A minibinder for a putative manganese-dependent inorganic pyrophosphatase from Bacteroidota

Target sequence: MKKREPVSNIMTNKVYSVQENAPLQEVVALFRKHKIRHIPVLDGNKVSGIISRTDINRLTFGALFENQEGADEAVLEILTVPQVMTGKPKMVNSNDSIRDVAEIFANEEFHALPVVDGEELKGIVTTTDIIKYMLEQY

Starting binder sequence: SERERNERINRETLVKMTLAIAAAHKEKDPRKKAEHLATARIYREEMEERIRKGLASEEHRERLALLKRLYRIVAGQ

All structures and binding effects described here were computed rather than measured, and may be mistaken.

The first step made two substitutions in the binder, H25L and L70G. H25, on helix 1, had rested against the target's I78, and L70, on helix 3, against its V75, I78 and L79. The variant was expected to fall far short of the starting binder in binding, and it could not be placed reliably on the target. Glycine probably left the hydrophobic patch uncovered and loosened the helix, although H25L may have shared the blame. The starting binder remained the working design.

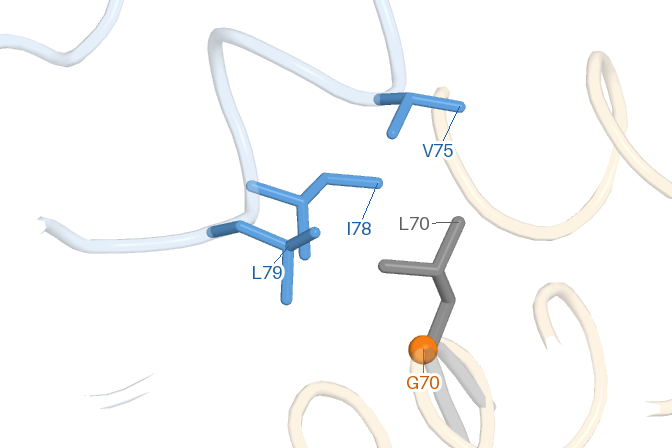
L70G, overlaid on the earlier design's pose, with the old side chain in gray, the new residue in orange and target residues V75, I78 and L79 in blue. Each close-up shows one of several predicted models, with close polar atoms joined by dashes; some don't hold up in repeat predictions, and the text doesn't count them.

The second step combined A20H, at a helix 1 position with no lasting target contact, and I73R, on helix 3, where isoleucine had touched the target's Q83. The pair lowered predicted affinity and was set aside. The binding geometry became uncertain. A charged arginine may have been ill suited to the edge of a nonpolar patch, but its effect could not be separated from that of the histidine.

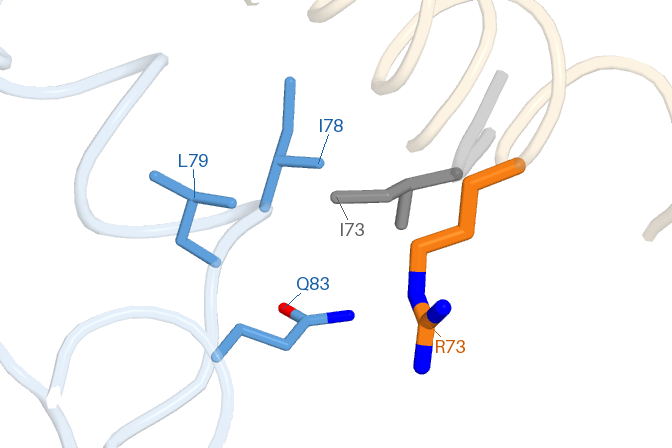
I73R beside target residues I78, L79 and Q83.

Next came R63M with I73T. R63, on helix 3, had hydrogen-bonded to the backbone of the target's L59 and lain against its F61, while I73 had met its Q83. On this prediction, the two substitutions would make binding much weaker, and neither was kept. No dependable complex emerged. Methionine cannot donate a side-chain hydrogen bond as arginine does, and threonine offers less nonpolar surface than isoleucine, so either could have contributed.

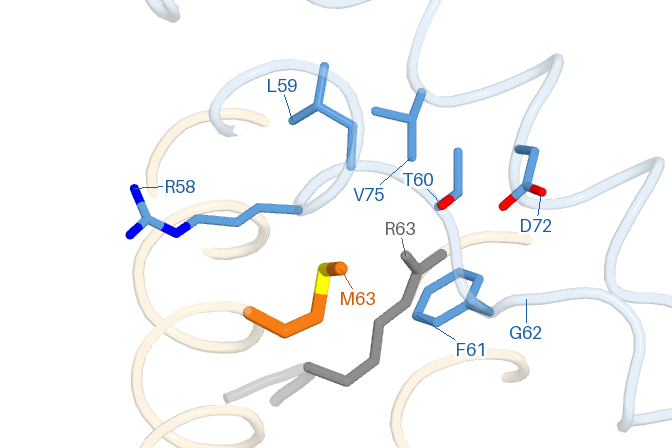
R63M among target residues R58, L59, T60 and F61.

The fourth step introduced E59M and L66K on helix 3, where E59 had touched the target's L64 and L66 the target's L59. Engineered into the working design, they loosened modelled binding and were dropped. The binder's position on the target was left in doubt. One plausible cause was the charge that lysine brought to a contact between leucines, though E59M was not tested separately.

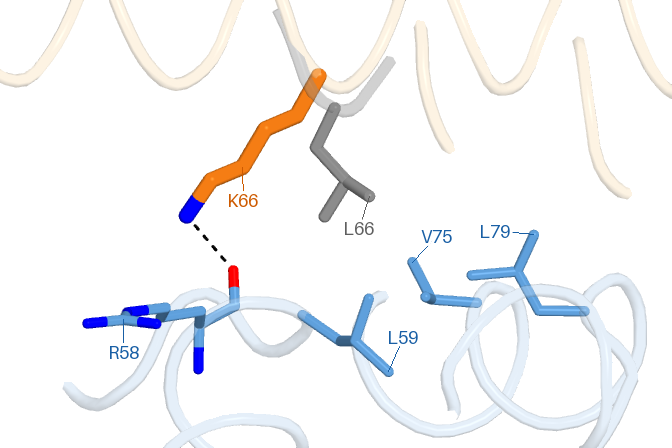
L66K near target residues R58, L59, V75 and L79.

T18V and K26V followed, both on helix 1. T18 had sat against the target's A71, and K26 had only grazed its E77. The binder bearing both was predicted to hold the target less well than the working design, which stayed unchanged. With no trustworthy placement, the contacts offered no explanation. Chemically, the valines removed a hydroxyl and a positive charge that might have complemented the nearby glutamate.

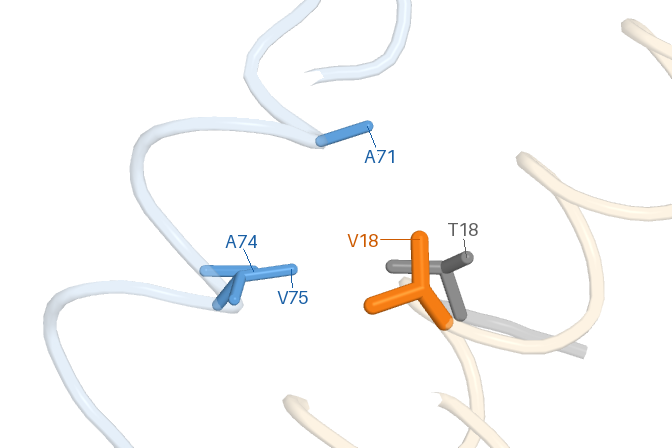
T18V beside target residues A71, A74 and V75.

The sixth step paired L66A with I73K, altering the side chains that had met the target's L59 and Q83, respectively. By the model's reckoning, this variant was a weaker binder than the working design, and it was discarded. Its arrangement on the target was unresolved. Alanine may have been too short to reach the target's leucine, and lysine may have added a cost by putting a charge close by.

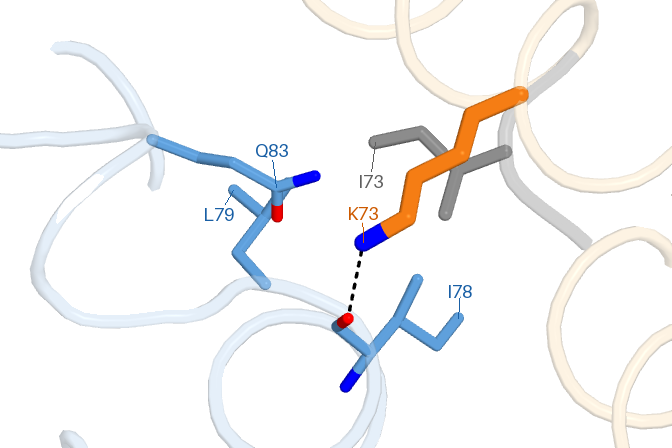
I73K beside target residues I78, L79 and Q83.

The same positions, facing the target's L59 and Q83, then received L66M and I73E. This variant too was expected to bind less well than the working design and was not retained. It again lacked a credible bound structure. Methionine is a mild replacement for leucine, which cast some suspicion on the glutamate. Every variant at position 73 had exchanged isoleucine for something more polar, but always alongside another substitution.

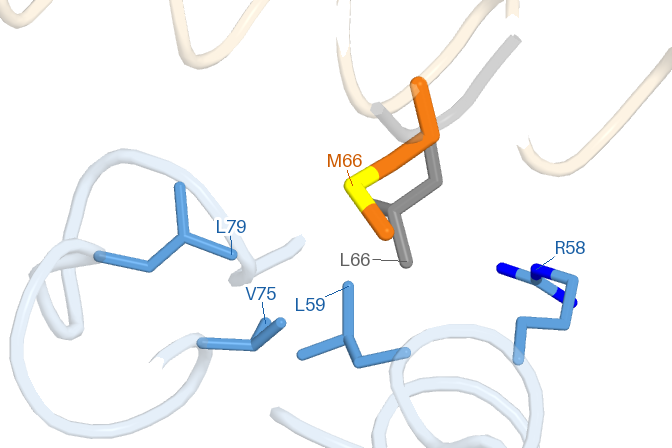
L66M near target residues R58, L59, V75 and L79.

The eighth step made R11Y and R69W. R11, on helix 1, had lain against the target's L64 and F65, and R69, on helix 3, had hydrogen-bonded to the backbone of its Q83. Together they raised predicted affinity, and the variant became the working design. Y11 met the target's F61 and F65, and W69 covered its L79 and Q83. Elsewhere, the binder's L14 reached the target's F61, and K26 formed a salt bridge with the target's E77. Aromatic rings probably suited these largely nonpolar surfaces better than arginines had, although the credit could not be divided between them.

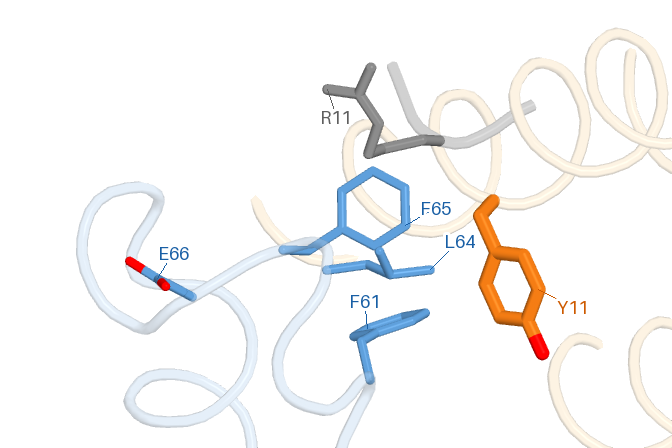
R11Y with target residues F61, L64 and F65.

The ninth step made the single substitution L66F, where leucine had touched the target's L59. On this prediction, it would make binding stronger, and it was carried forward. F66 retained that contact and extended to the target's V75 and L79, while the binder's W69 lost touch with the target's Q83. The broad ring apparently filled a hydrophobic space that leucine had only partly occupied. This was consistent with the earlier lysine, alanine and methionine variants, none of which offered such a surface.

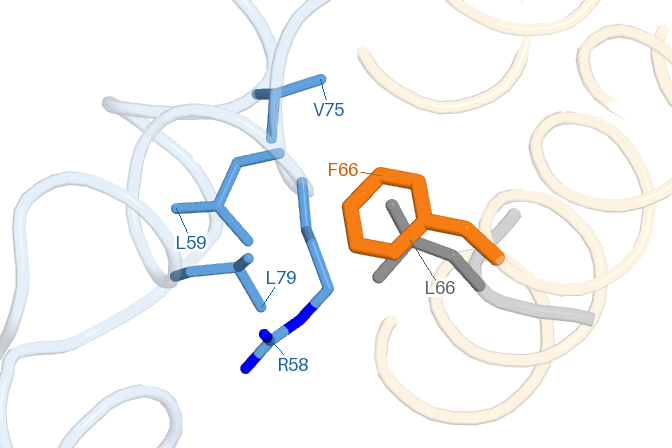
L66F among target residues R58, L59, V75 and L79.

V15W and W69L were then introduced together. In the working design, V15 on helix 1 lay against the target's F61 and A71, and W69 against its L79. The substitutions greatly loosened modelled binding and were rejected. No clear binding mode remained. Tryptophan may have been too bulky for the valine's place, leucine may have been too small for the tryptophan's, or both.

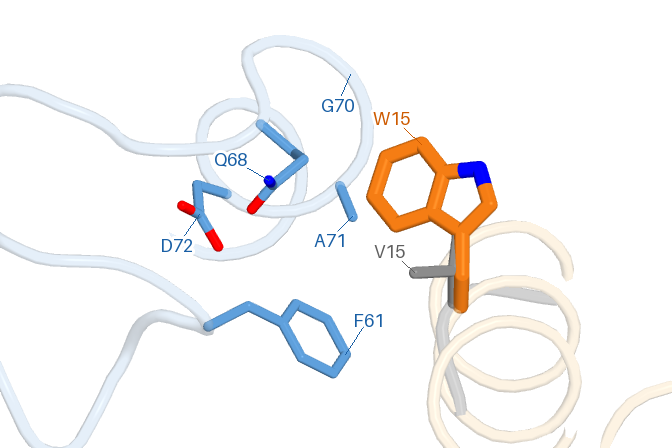
V15W, overlaid on the earlier design's pose, near target residues F61, Q68, G70 and A71.

The eleventh step combined Y11M and W69F. Y11 had been touching the target's F61 and Q68, and W69 its L79. The binder bearing this pair was predicted to hold the target far less well than the working design, and it went no further. M11 still reached the target's F61 and also met its F65, but F69 only brushed its L79. The smaller ring's poorer coverage was a likely cause, though the loss of the tyrosine could also have mattered.

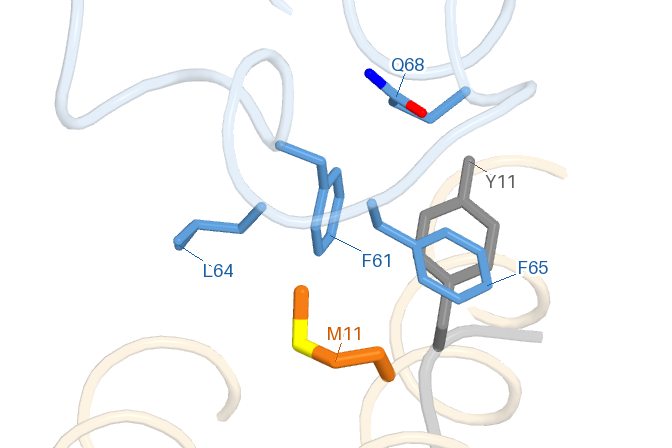
Y11M with target residues F61, L64, F65 and Q68.

R63W was tested alone. By this stage, the arginine was hydrogen-bonded to the backbone of the target's R58, L59 and T60 and lay against its T60 and F61. By the model's reckoning, the variant was a much weaker binder, so arginine stayed. W63 kept the contact with F61 but none of the hydrogen bonds. Where the target's helix gives way to a loop, a guanidinium group can serve several backbone carbonyls at once, and a large ring evidently could not replace it.

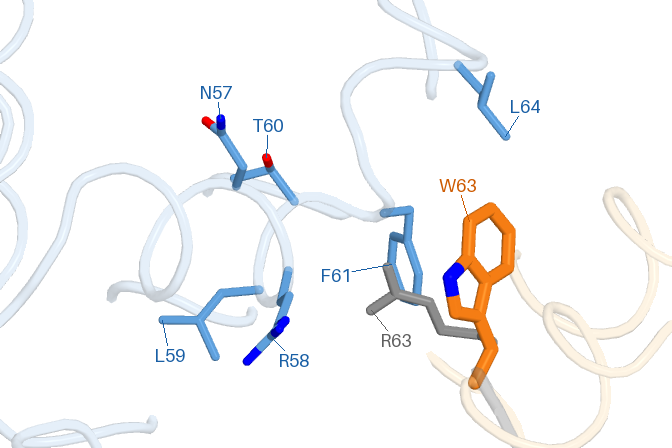
R63W beside target residues R58, L59, T60 and F61.

The thirteenth step returned to T18V, now on its own, where threonine touched the target's A71. The variant was expected to fall short of the working design in binding and was not adopted. V18 still met A71, but contacts shifted around it. The binder's L14 and V15 left the target's F61, and R63 lost its hydrogen bond to the target's L59, while the binder's E59 and L67 reached the target's L64 and F61, respectively. Replacing a hydroxyl with a methyl seemed to have nudged the helices into a less favorable fit.

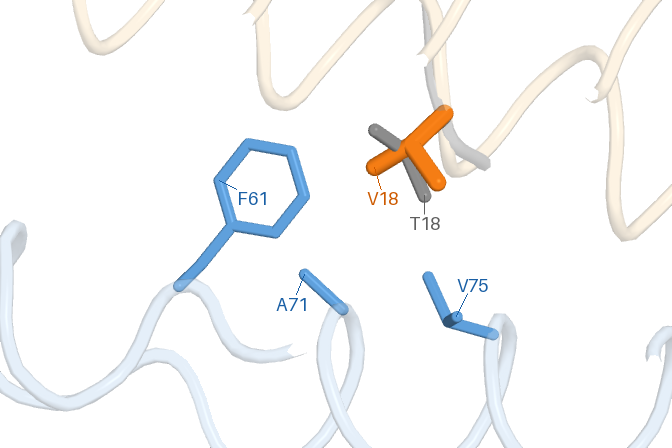
T18V near target residues F61, A71 and V75.

R63M was also tried alone, replacing the arginine that bonded to the target's backbone from R58 to T60. It sharply lowered predicted affinity and was discarded. M63 touched the target's F61 but made no hydrogen bonds. The binder's L14 lost F61, and A22 gained a contact with the target's A74. Since slender methionine fared poorly just as bulky tryptophan had, the missing polar group was a likelier cause than size.

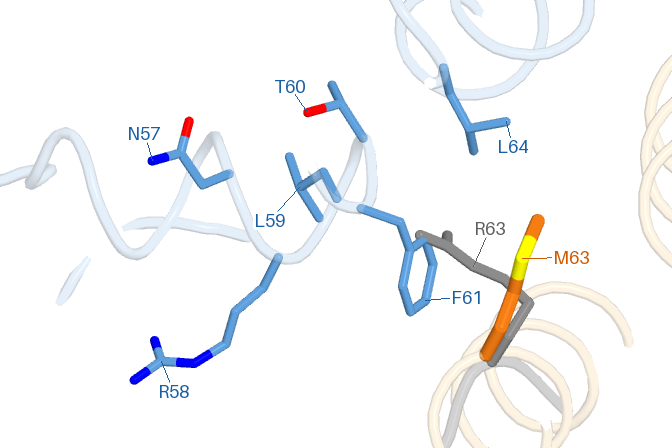
R63M beside target residues R58, L59, T60 and F61.

The fifteenth step joined H25I, where histidine rested on the target's I78, with R63F, at the site of the backbone hydrogen bonds. On this prediction, binding would be much weaker, and the working design was retained. The variant could not be positioned with any certainty. Loss of the arginine was probably enough to account for this, so little could be learned about isoleucine at position 25.

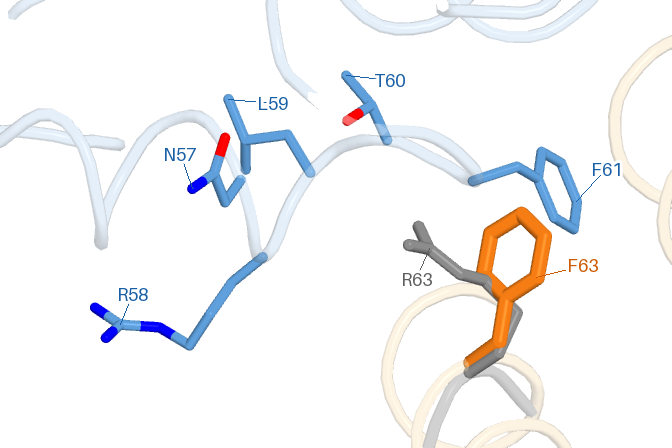
R63F, overlaid on the earlier design's pose, near target residues R58, L59, T60 and F61.

R63F was then paired with H25Y, again replacing the backbone-bound arginine and the histidine beside the target's I78. These substitutions greatly loosened modelled binding and were left behind. Y25 touched the target's E77 and I78 and hydrogen-bonded to the backbone of E77, while F63 met the target's F61 and F65. The added contacts apparently could not make up for the arginine's hydrogen bonds, and any merit of the tyrosine remained unknown.

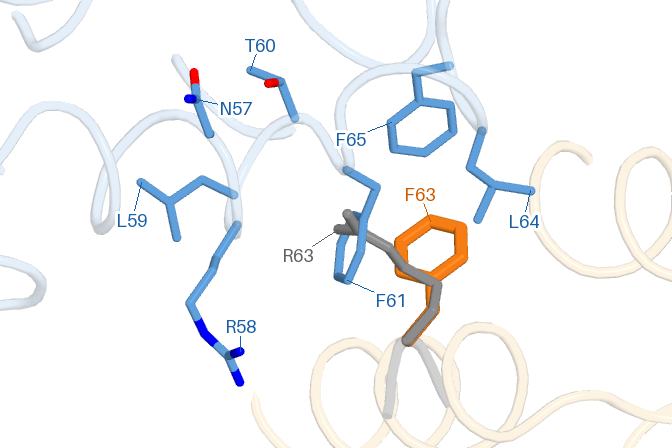
R63F with target residues R58, L59, T60, F61 and F65.

The seventeenth step made A22G and K68L. A22, on helix 1, had only skimmed the target's A74 and I78, and the binder's K68, on helix 3, had no persistent target contact. The binder bearing both was predicted to hold the target better, and it became the working design. G22 remained in marginal contact with the same residues, and L68 stayed clear of the target. The contacts did not explain the gain, and neither substitution could be credited individually.

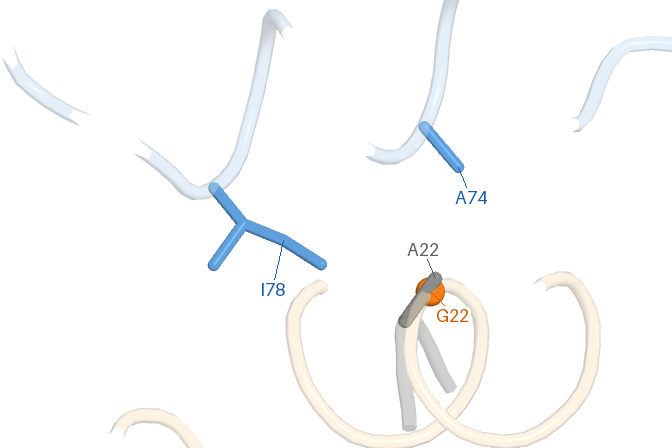
A22G facing target residues A74 and I78.

V15Y followed, at a valine that now nestled against the target's F61, F65 and Q68. By the model's reckoning, the variant was a weaker binder than the working design, and valine was kept. Y15 touched the target's A71 in place of those residues, and the binder's L19 lost contact with the target's E69. As the tryptophan variant had hinted, this site seemed to have too little room for a large ring.

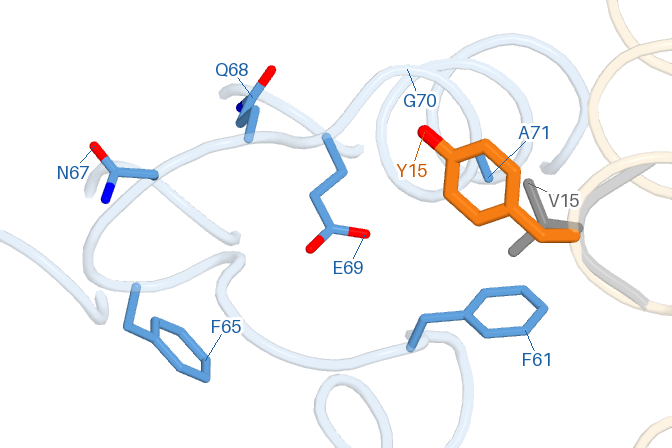
V15Y among target residues F61, F65, Q68, E69 and A71.

The nineteenth step combined E12A and L70A. E12, on helix 1, had lain against the target's F65, and L70 against its I78 and L79. The variant was expected to fall far short of the working design in binding and was rejected. No reliable complex was obtained. As with glycine, shortening position 70 probably left a hydrophobic gap, but here too a second substitution prevented a firm attribution.

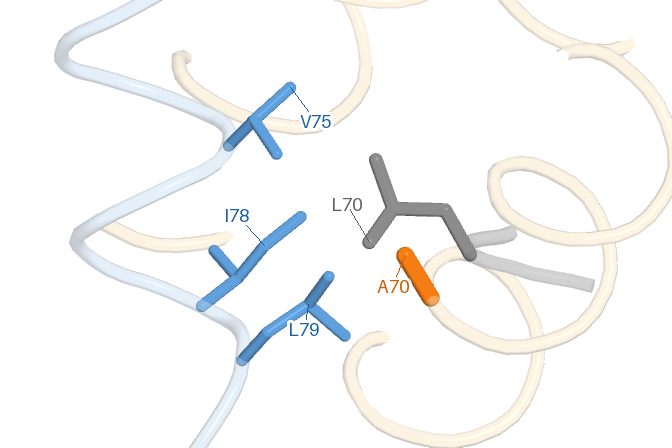
L70A opposite target residues V75, I78 and L79.

The best design overall was that of the seventeenth step, carrying R11Y, A22G, L66F, K68L and R69W. It was predicted to bind far better than the starting binder, with a confidently modelled interface.

Final binder sequence: SERERNERINYETLVKMTLAIGAAHKEKDPRKKAEHLATARIYREEMEERIRKGLASEEHRERLAFLLWLYRIVAGQ

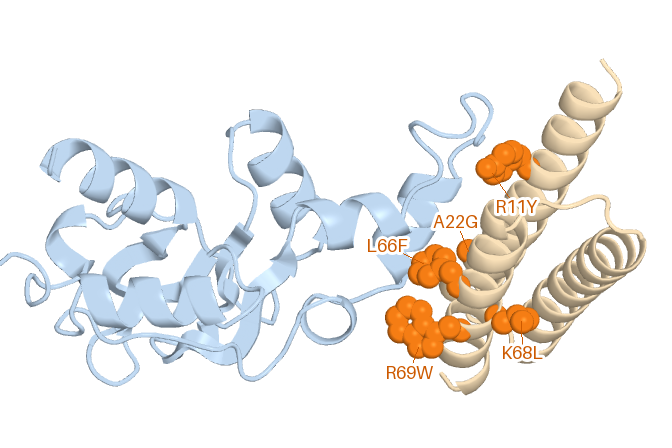
The final complex, with the target in pale blue, the binder in pale orange and the side chains that differ from the start as orange spheres.

The predictions favored a binder that covered two hydrophobic regions of the target and hydrogen-bonded to the backbone near them. Against the target loop bearing F61, L64 and F65, they favored an aromatic Y11 and a compact V15, supported by the binder's E12, L14 and T18. Against the target's L59, V75, I78 and L79, they favored the broad rings of F66 and W69 together with the aliphatic L70 and V74. The evidence was direct for F66, whereas Y11, W69 and L70 had been changed only in pairs.

The clearest polar preference was for arginine at binder position 63, bonded to the backbone of the target's R58, L59 and T60. The binder's H25 and K26 added a backbone hydrogen bond and a salt bridge at the target's E77, though their separate worth was untested. The predictions argued against nonpolar replacements for R63, large rings at position 15 and valine at position 18. More tentatively, they disfavored smaller side chains at positions 69 and 70, small or charged ones at position 66 and polar ones at position 73.